Mutating a minibinder against a DUF4142 domain-containing protein

The target was a DUF4142 domain-containing protein with this sequence: MKKYALLMVLSAFIATFAHAQTTDTVTTNFVKNAALGGMKEVAAGKLAEQKGTSASVKAFGKQMITDHTMANEKLAKIAKSKGYMVPKTTPPASPLLTKTSGAMFDKNYVTMMIADHKQTIAIFEKASTQSKDADIKAFATQTLPKLKHHLSMVESIASSMKLKM

The starting minibinder had this sequence: VSRFSPSERAAYRTIRRLMEEVIRDARDGGDADDAQDAFLSVILRPADANPDAARVMDYAVDQFYDELLDAIDRLR

Folding the sequences together gives this model.
């Protein structure tokens, strides 16, 4: 009886390891890229709050810090509970932000935020429909309205700046 | 240099060509604001959900932005 009970426990343990190795690439790519993107948005928002010259750019930067910090924390909790890898280090800030000031900084920040939010919305839409992880799928679905609102806000700022695109 | 797939390399070649053209026009005595706007319009090109497209763009910005800044500083 002990001999067969040990074999059944060992077989269940091996099956558990095999399941842990079968992870969908939509989910793992989403976790990595959403975490990197969220860290970049917080860092860029801090630069906008500090270096932005228009009130609307500074206010948008503050909103990016608040909303993406909250989203990053939610994603980190899911990743920890599921054993997904999350980048620990914020990527270097773009030279578009670090090497500019005044009106040039404001233009560059607004342009980057439009491009980054369009890209991020596409990534979140893919995960909201194709992720096999219910918690990641729900996170992406629940976060999309806020990302779309951010894009609308920054496109309005771009319009008020009369950006020539 | 990052390893790019064939489609990423094709995208990079297009982006590089556009950025080099903007910088060349700025060096030839163009308007500094027009050069900046042209460079930003390359960044705003339509993107898909592929995170590799963003990586290609980030790499191109890192390669060419200092050259743009040098060129437009001479116009001002």
């Amino acid at each position: 009886m002990k001999k067969y009970a040990l074999l059944m426990v060992l077989s269940a343990f091996i099956a558990t390891f095999a399941h842990a190795q079968t992870t969908d690439t939509v989910t793992t790519n989403f976790v990595k890229n959403a975490a990197l993107g969220g860290m970049k948005e917080v860092a860029a928002g801090k630069l906008a709050e500090q270096k932005g010259t228009s009130a609307s750019v500074k206010a948008f930067g503050k909103q990016m810090i608040t909303d993406h910090t909250m989203a990053n924390e939610k994603l980190a909790k899911i990743a920890k509970s599921k054993g997904y890898m999350v980048p620990k280090t914020t990527p270097p800030a773009s030279p578009l932000l670090t090497k500019t000031s005044g009106a040039m900084f404001d233009k560059n920040y607004v342009t980057m935020m439009i491009a980054d939010h369009k890209q991020t919305i596409a990534i979140f839409e893919k995960a909201s429909t194709q992720s096999k992880d219910a918690d990641i799928k729900a996170f992406a679905t629940q976060t999309l309205p806020k990302l779309k609102h951010h894009l609308s806000m920054v496109e309005s700022i771009a319009s008020s700046m009369k950006l020539k695109m | 240099v990052s390893r790019f797939s064939p489609s990423e390399r094709a995208a990079y070649r297009t982006i590089r060509r556009l950025m080099e053209e903007v910088i060349r026009d700025a060096r030839d005595g163009g308007d500094a604001d027009d050069a900046q706007d042209a460079f930003l319009s390359v960044i705003l090109r339509p993107a898909d959900a592929n995170p590799d497209a963003a990586r290609v763009m980030d790499y191109a910005v890192d390669q060419f932005y200092d050259e743009l800044l040098d060129a437009i500083d001479r116009l001002r």

All structures and effects described here came from computer prediction rather than measurement, and real binding may differ.

With the binder mutations Asp52 to Gly, Asp58 to Asn and Arg74 to Ala, predicted binding came out much weaker than for the starting design, which remained the template. Only Asp58 had made a steady contact, a salt bridge with the target's Lys40. Removing its charge may have mattered, but the new complex could not be modelled reliably, so the cause was uncertain.

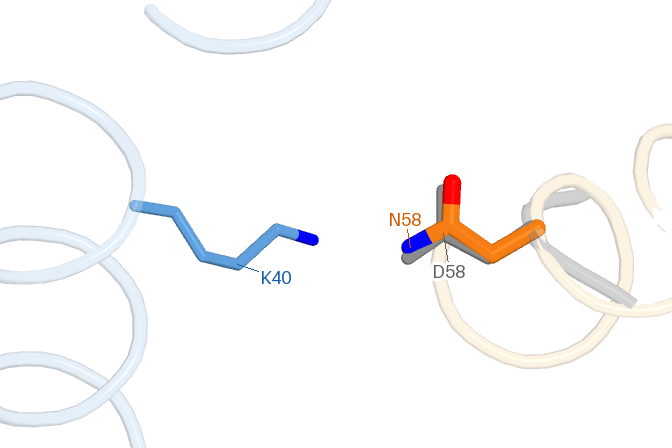
Asp58 to Asn, overlaid on the template's pose near target Lys40, with the old side chain gray, the new one orange and target residues blue. Throughout, dashed lines are the polar contacts of just the one model drawn; the description keeps to bonds found in a majority of the models.

As for Ala47 to Ser, Asn50 to His and Asp58 to Val, the binder ended up with far poorer predicted binding and no dependable placement. Ala47 and Asn50 had only grazed the target's Gln119. Valine at 58 can offer the target's Lys40 neither a charge nor a side-chain hydrogen bond, a plausible cost. The template was kept.

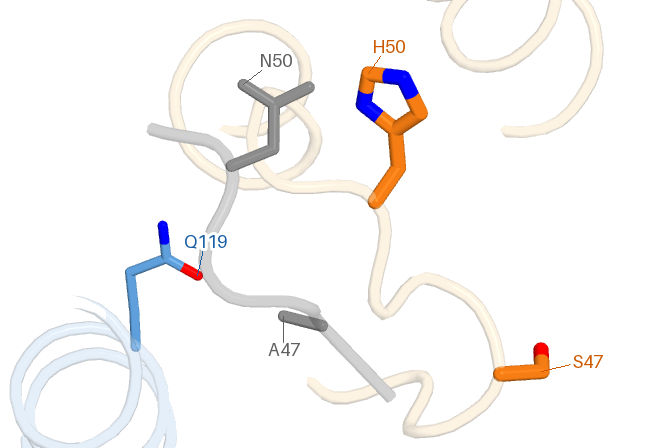
Ala47 to Ser and Asn50 to His, overlaid on the template's pose near target Gln119.

When Leu40 to Phe, Ser41 to Thr and Ile43 to Met were made in the binder's second helix, predicted binding went down sharply, and the template stood. Leu40 had rested against the target's Lys107 and Thr111, and Ile43 against its Leu96, while Ser41 had no steady partner. A rigid ring may have fitted poorly at 40, though no trustworthy complex emerged to show this.

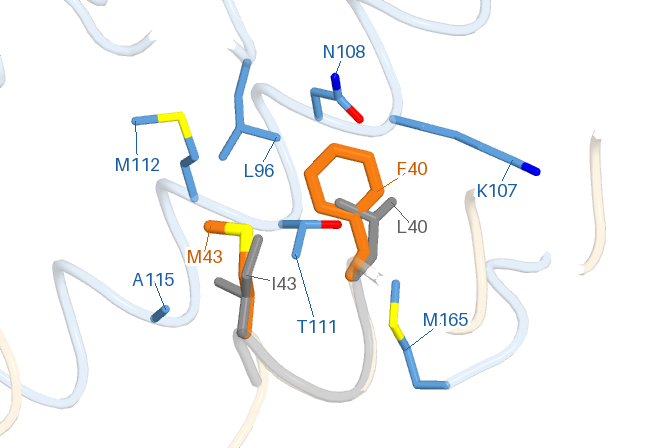
Leu40 to Phe and Ile43 to Met, overlaid on the template's pose among target Leu96, Lys107, Thr111 and their neighbours.

With Pro46 to Phe, Asn50 to Tyr and Met57 to Gln, predicted binding came out much stronger, and this design became the template. Met57, in the third helix, had lacked a steady contact, whereas Gln57 hydrogen-bonded to the target's Gln119, as an amide can both donate and accept such bonds. Phe46 had no regular partner and Tyr50 only brushed Gln119. Nearby, the binder's Ala47 settled against Gln119, and its Asp48 gained a salt bridge with the target's Lys118. Removing a proline may have steadied the end of the second helix, but no single mutation could take the credit.

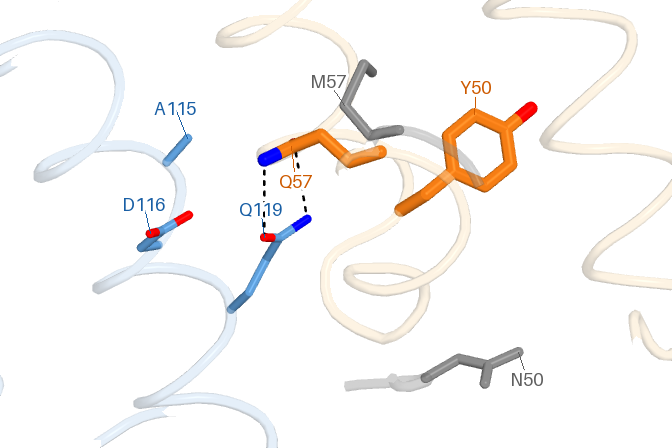
Met57 to Gln and Asn50 to Tyr beside target Ala115, Asp116 and Gln119.

As for Leu40 to Ile, Pro51 to Val and Asp66 to Pro, the binder was predicted to bind far worse, with no reliable docking, and the template was retained. Leu40 had lain against the target's Lys107 and Thr111, and the loop residue Pro51 against its Ala122. Asp66 had formed a salt bridge with the target's Lys99. Proline there removed the charge and could also have kinked the third helix.

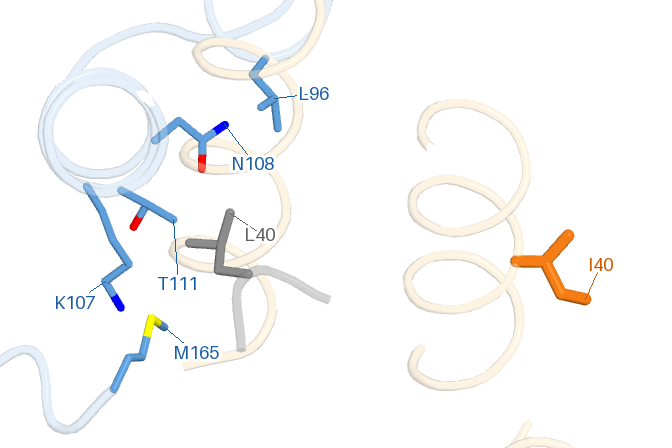
Leu40 to Ile, overlaid on the template's pose near target Lys107, Asn108 and Thr111.

When Gln36 to Ile, Leu44 to Trp and Ala53 to Thr were introduced, expected binding fell steeply, so none was kept. Gln36 had touched the target's Met104 and hydrogen-bonded to its Asn108, a bond isoleucine's side chain cannot make. Ala53 had been peripheral. Leu44 had nestled among the target's Thr111, Ile114 and Met165, where tryptophan was perhaps too large, although the new arrangement was too uncertain to tell.

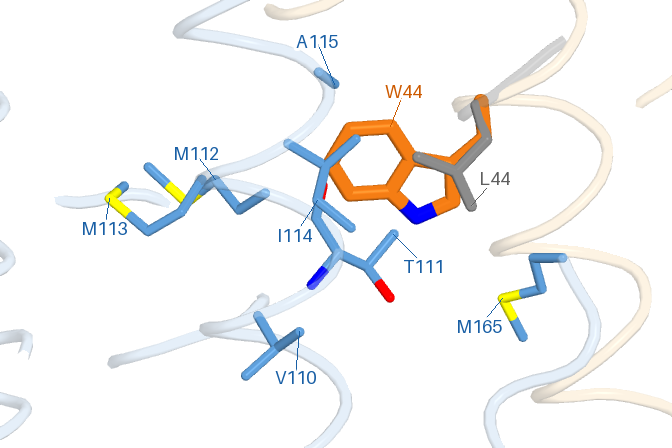
Leu44 to Trp, overlaid on the template's pose near target Thr111, Ile114 and Met165.

With Pro51 to Leu, Ala54 to His and Leu69 to Trp, modelled binding came out far weaker and lacked a credible pose, leaving the template in place. The original residues had met the target's Ala122, Gln119 and Lys99, respectively. Every replacement was larger, so crowding was one possible explanation, and the loss of proline's restraint on the loop was another.

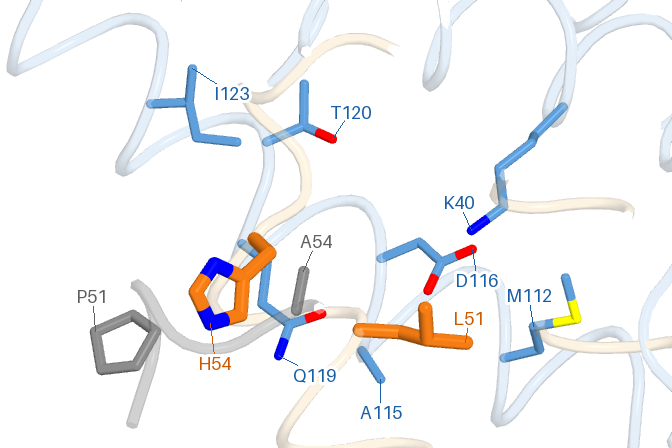
Pro51 to Leu and Ala54 to His, overlaid on the template's pose near target Asp116, Gln119 and Ile123.

As for Ala26 to Leu, Asp52 to Gly and Ala53 to Lys, the binder ended up binding better in the prediction, and all three were carried into the new template. Position 26, in the first helix, made no steady contact before or after. Asp52 and Ala53 had offered little, but the backbones of Gly52, Lys53 and Tyr50 now hydrogen-bonded to the target's Gln119. The binder's Phe39 and Ile43 gained contacts with the target's Leu96 and Thr111, respectively, while its Ala47, Val61 and Asp66 lost some packing. A reshaped loop may have presented its backbone better. Glycine at 52 had also appeared in the poorly scoring first design, however, so it was no guarantee of improvement.

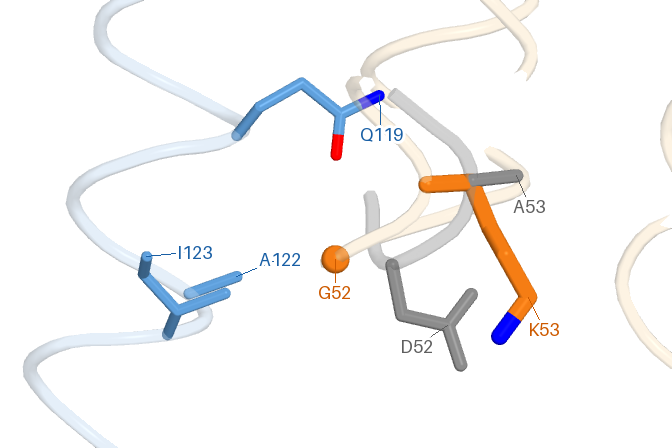
Asp52 to Gly and Ala53 to Lys beside target Gln119, Ala122 and Ile123.

When Ala47 to Ile, Asp62 to Gln and Tyr65 to Leu were made, predicted binding dropped a long way, and the template was unchanged. Ile47 kept the target's Ala115 but lost its Lys118, and Gln62 kept the target's Pro95 but lost the hydrogen bond to its Ser94. Leu65 still covered the target's Pro95 and Leu96. Being shorter than tyrosine and lacking a hydroxyl, it neither reached Thr100 nor bonded to Asn108 on the target.

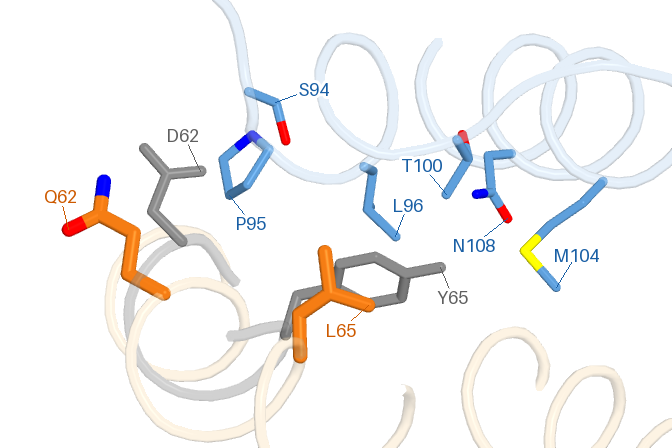
Tyr65 to Leu and Asp62 to Gln beside target Ser94, Pro95, Leu96, Thr100 and Asn108.

With Gln36 to Lys, Pro51 to Ile and Asp58 to Lys, computed binding came out far below the template's, and the mutations were dropped. No dependable complex was found. Gln36 had lain against the target's Met104, and Pro51 had only skimmed the surface. Lysine at 58 removed a like charge near the target's Asp116, but it would also face the target's Lys40, probably turning a salt bridge into repulsion.

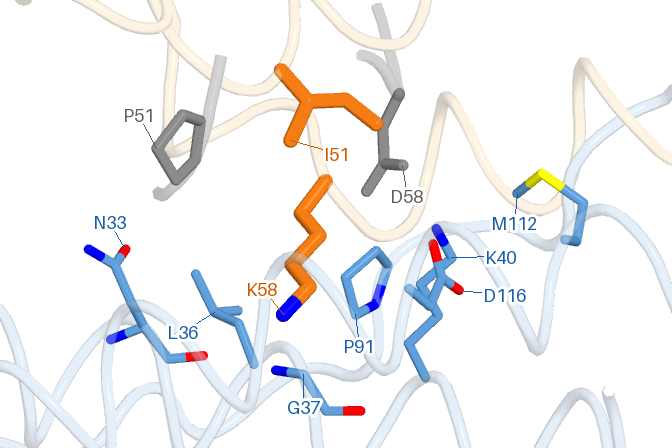
Pro51 to Ile and Asp58 to Lys, overlaid on the template's pose, with target residues including Lys40 and Asp116.

As for Asp58 to Asn, Val61 to Glu and Asp62 to Ser, the binder was predicted to bind about as well as the template, which was kept. Asn58 hydrogen-bonded to the target's Lys40. Glu61 gave up valine's contact with the target's Leu96 and took over the salt bridge, along with the unfavorable closeness to the target's Asp116. Ser62 touched the target's Pro95 but no longer its Ser94. Asn58 had earlier appeared in a much weaker design, so moving the negative charge, instead of deleting it, may have made the difference.

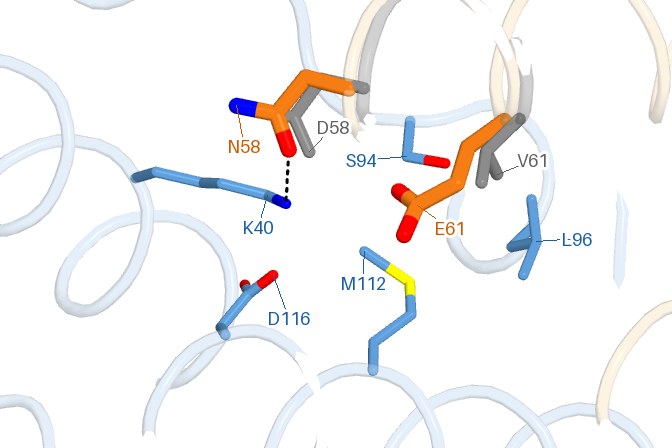
Val61 to Glu and Asp58 to Asn beside target Lys40, Leu96 and Asp116.

When Ser41 to Gln, Ile43 to Met and Gly52 to Arg were made, predicted binding stayed roughly level, and so the template stayed too. Gln41 found a hydrogen bond to the backbone of the target's Lys164. Ile43 had touched the target's Thr111, and flexible Met43 also reached its Leu96, Met112 and Ala115. Arg52 kept the backbone bond to the target's Gln119 and lay along its Ala122, Ile123 and Lys126. Repulsion from that lysine may have offset the added contacts.

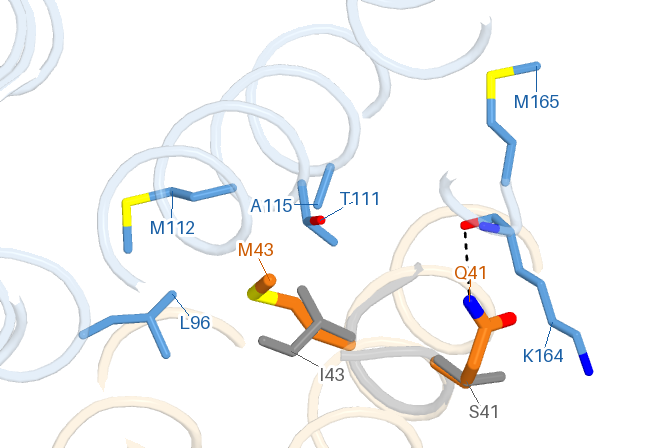
Ile43 to Met and Ser41 to Gln beside target Leu96, Thr111, Met112, Ala115 and Lys164.

With Gln36 to Met, Leu40 to Tyr and Gly52 to Val, predicted binding came out weaker, and the template was retained. Met36 held the target's Met104 only loosely. Tyr40 kept leucine's contacts, reached the target's Leu163 and hydrogen-bonded to its Asn108, while Val52 kept the backbone bond and added the target's Ala122 and Ile123. However, the binder's Asp37 lost its salt bridge with the target's Lys107, and its Leu69 left the target's Lys99. Local gains apparently came at a cost elsewhere.

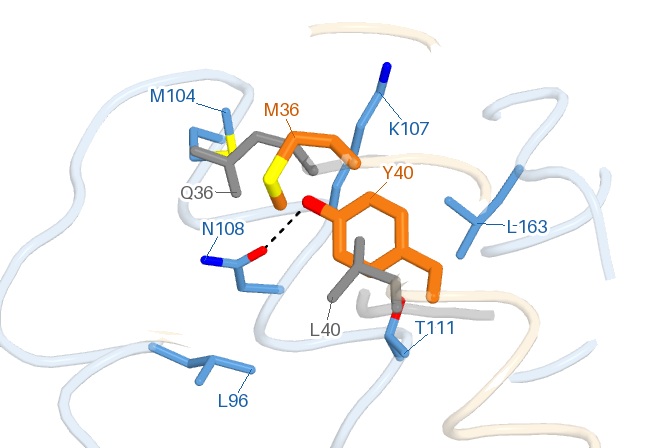
Leu40 to Tyr and Gln36 to Met beside target Met104, Lys107, Asn108, Thr111 and Leu163.

As for Ala47 to Arg, Pro51 to Phe and Asp58 to His, the binder ended up far worse in predicted binding, without a reliable placement, and none was adopted. Ala47 had fitted against the target's Ala115 and Lys118, where a long, positive arginine seemed ill suited. The loop also lost its proline, and histidine could not replace the negative charge facing the target's Lys40.

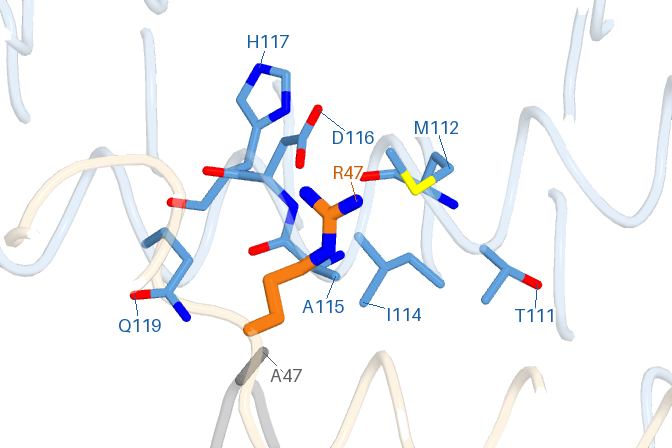
Ala47 to Arg, overlaid on the template's pose near target Ile114, Ala115 and Gln119.

When Gln36 to Tyr, Tyr50 to Pro and Asp58 to Glu were made, modelled binding went down markedly, and the template stood. Tyr36 kept the target's Met104 and added a hydrogen bond to its Asn108, and Glu58 preserved the salt bridge to its Lys40. The losses clustered around the loop. Pro50 and Gly52 made no backbone bonds to the target's Gln119, although Phe46 gained one, and the binder's Asp48 separated from the target's Lys118. Proline, with its constrained backbone and no amide hydrogen, was the likeliest cause.

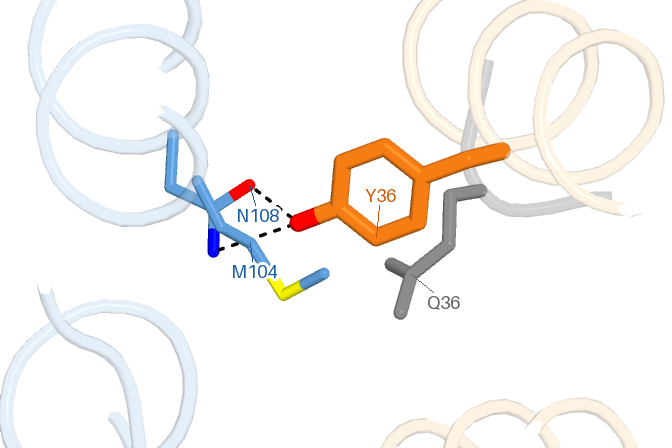
Gln36 to Tyr beside target Met104 and Asn108.

With Leu40 to Ser, Phe46 to Glu and Gln57 to Arg, expected binding came out far weaker, so the template was kept. Phe46 had hardly met the target. Serine was probably too small to replace leucine against the target's Lys107, Asn108 and Thr111, and arginine may not have reproduced glutamine's hydrogen bonds to its Asp116 and Gln119. The complex was too uncertain to confirm either idea.

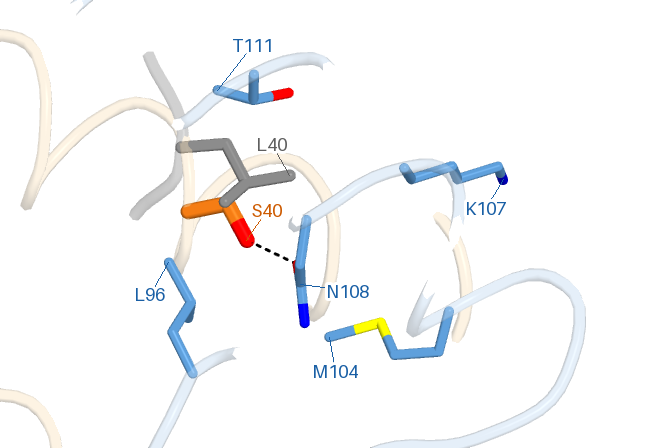
Leu40 to Ser near target Lys107, Asn108 and Thr111.

As for Phe39 to Trp, Asp62 to His and Tyr65 to Ile, the binder was predicted to bind far worse, and the mutations were discarded. Trp39 touched the target's Leu96 just as phenylalanine had. His62 lost the target's Ser94, and Ile65 lost its Thr100 and Asn108. Since losing Ser94 had been tolerated in an earlier design, the missing tyrosine was the stronger suspect.

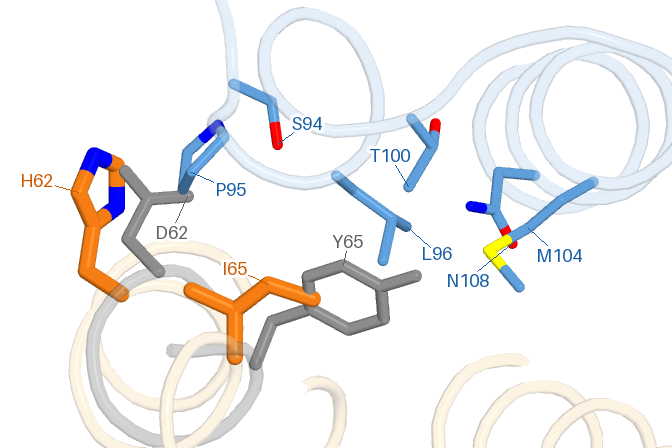
Tyr65 to Ile and Asp62 to His beside target Ser94, Pro95, Leu96, Thr100 and Asn108.

When Leu40 to His, Tyr65 to Leu and Leu69 to Val were made, predicted binding went down, and the template was unchanged. His40 hydrogen-bonded to the target's Asn108 and still touched its Thr111, but lost its Lys107. Leu65 again fell short of the target's Thr100 and Asn108, and the shorter Val69 no longer reached its Lys99. The new polar bond apparently did not repay these losses.

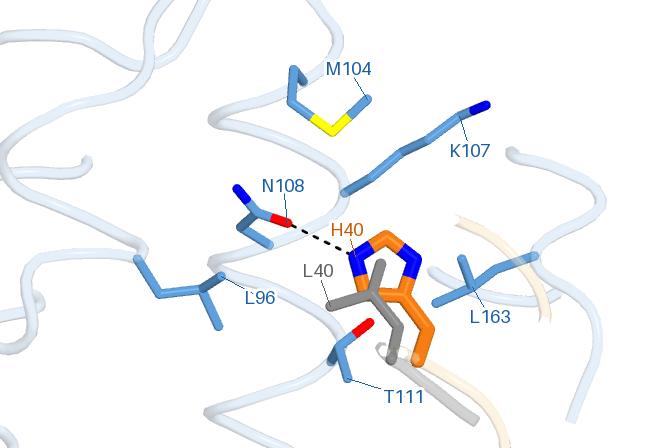
Leu40 to His beside target Lys107, Asn108 and Thr111.

The best design overall was the eighth, which carried Ala26 to Leu, Pro46 to Phe, Asn50 to Tyr, Asp52 to Gly, Ala53 to Lys and Met57 to Gln. It had a confidently modelled interface and far better predicted binding than the start.

Its sequence was: VSRFSPSERAAYRTIRRLMEEVIRDLRDGGDADDAQDAFLSVILRFADAYPGKARVQDYAVDQFYDELLDAIDRLR

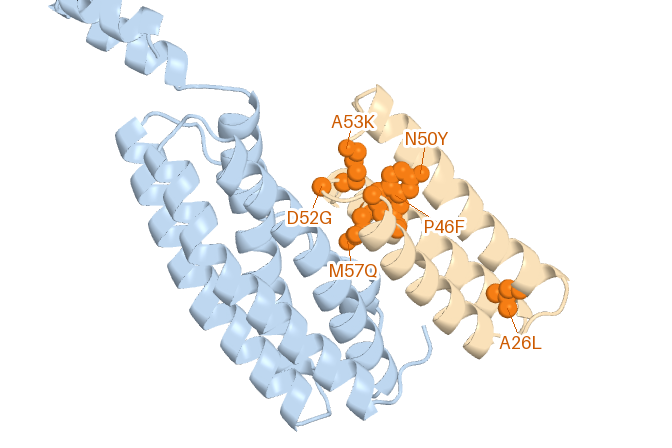
The final complex, with the target pale blue, the binder pale orange and side chains that differ from the start as orange spheres.

Because mutations always came in groups, the preferences at single positions remained inferences. Along the binder's second helix, the predictions favored medium-sized hydrophobic side chains, Leu40, Ile43 and Leu44, around the target's Thr111, with a small Ala47 against its Ala115. Methionine was tolerated at 43 in one design. On the third helix they favored Tyr65, whose ring covered the target's Pro95 and Leu96 and whose hydroxyl could reach its Asn108.

The predictions also favored acids opposite the target's lysines: Asp37 for Lys107, Asp48 for Lys118, Asp66 for Lys99, and an acid at 58 or 61 for Lys40. The target's Gln119 was best served by Gln57 together with the loop backbone at 50, 52 and 53, where position 52 could keep its bond with several different side chains.

Every design that replaced the binder's Gln36, Leu40, Pro51 or Tyr65 had weaker predicted binding. The predictions likewise argued against bulk at 44, 47 or 54, new prolines at 50 or 66, and leaving the target's Lys40 without an acidic partner. They favored preserving this fit over simply adding contacts.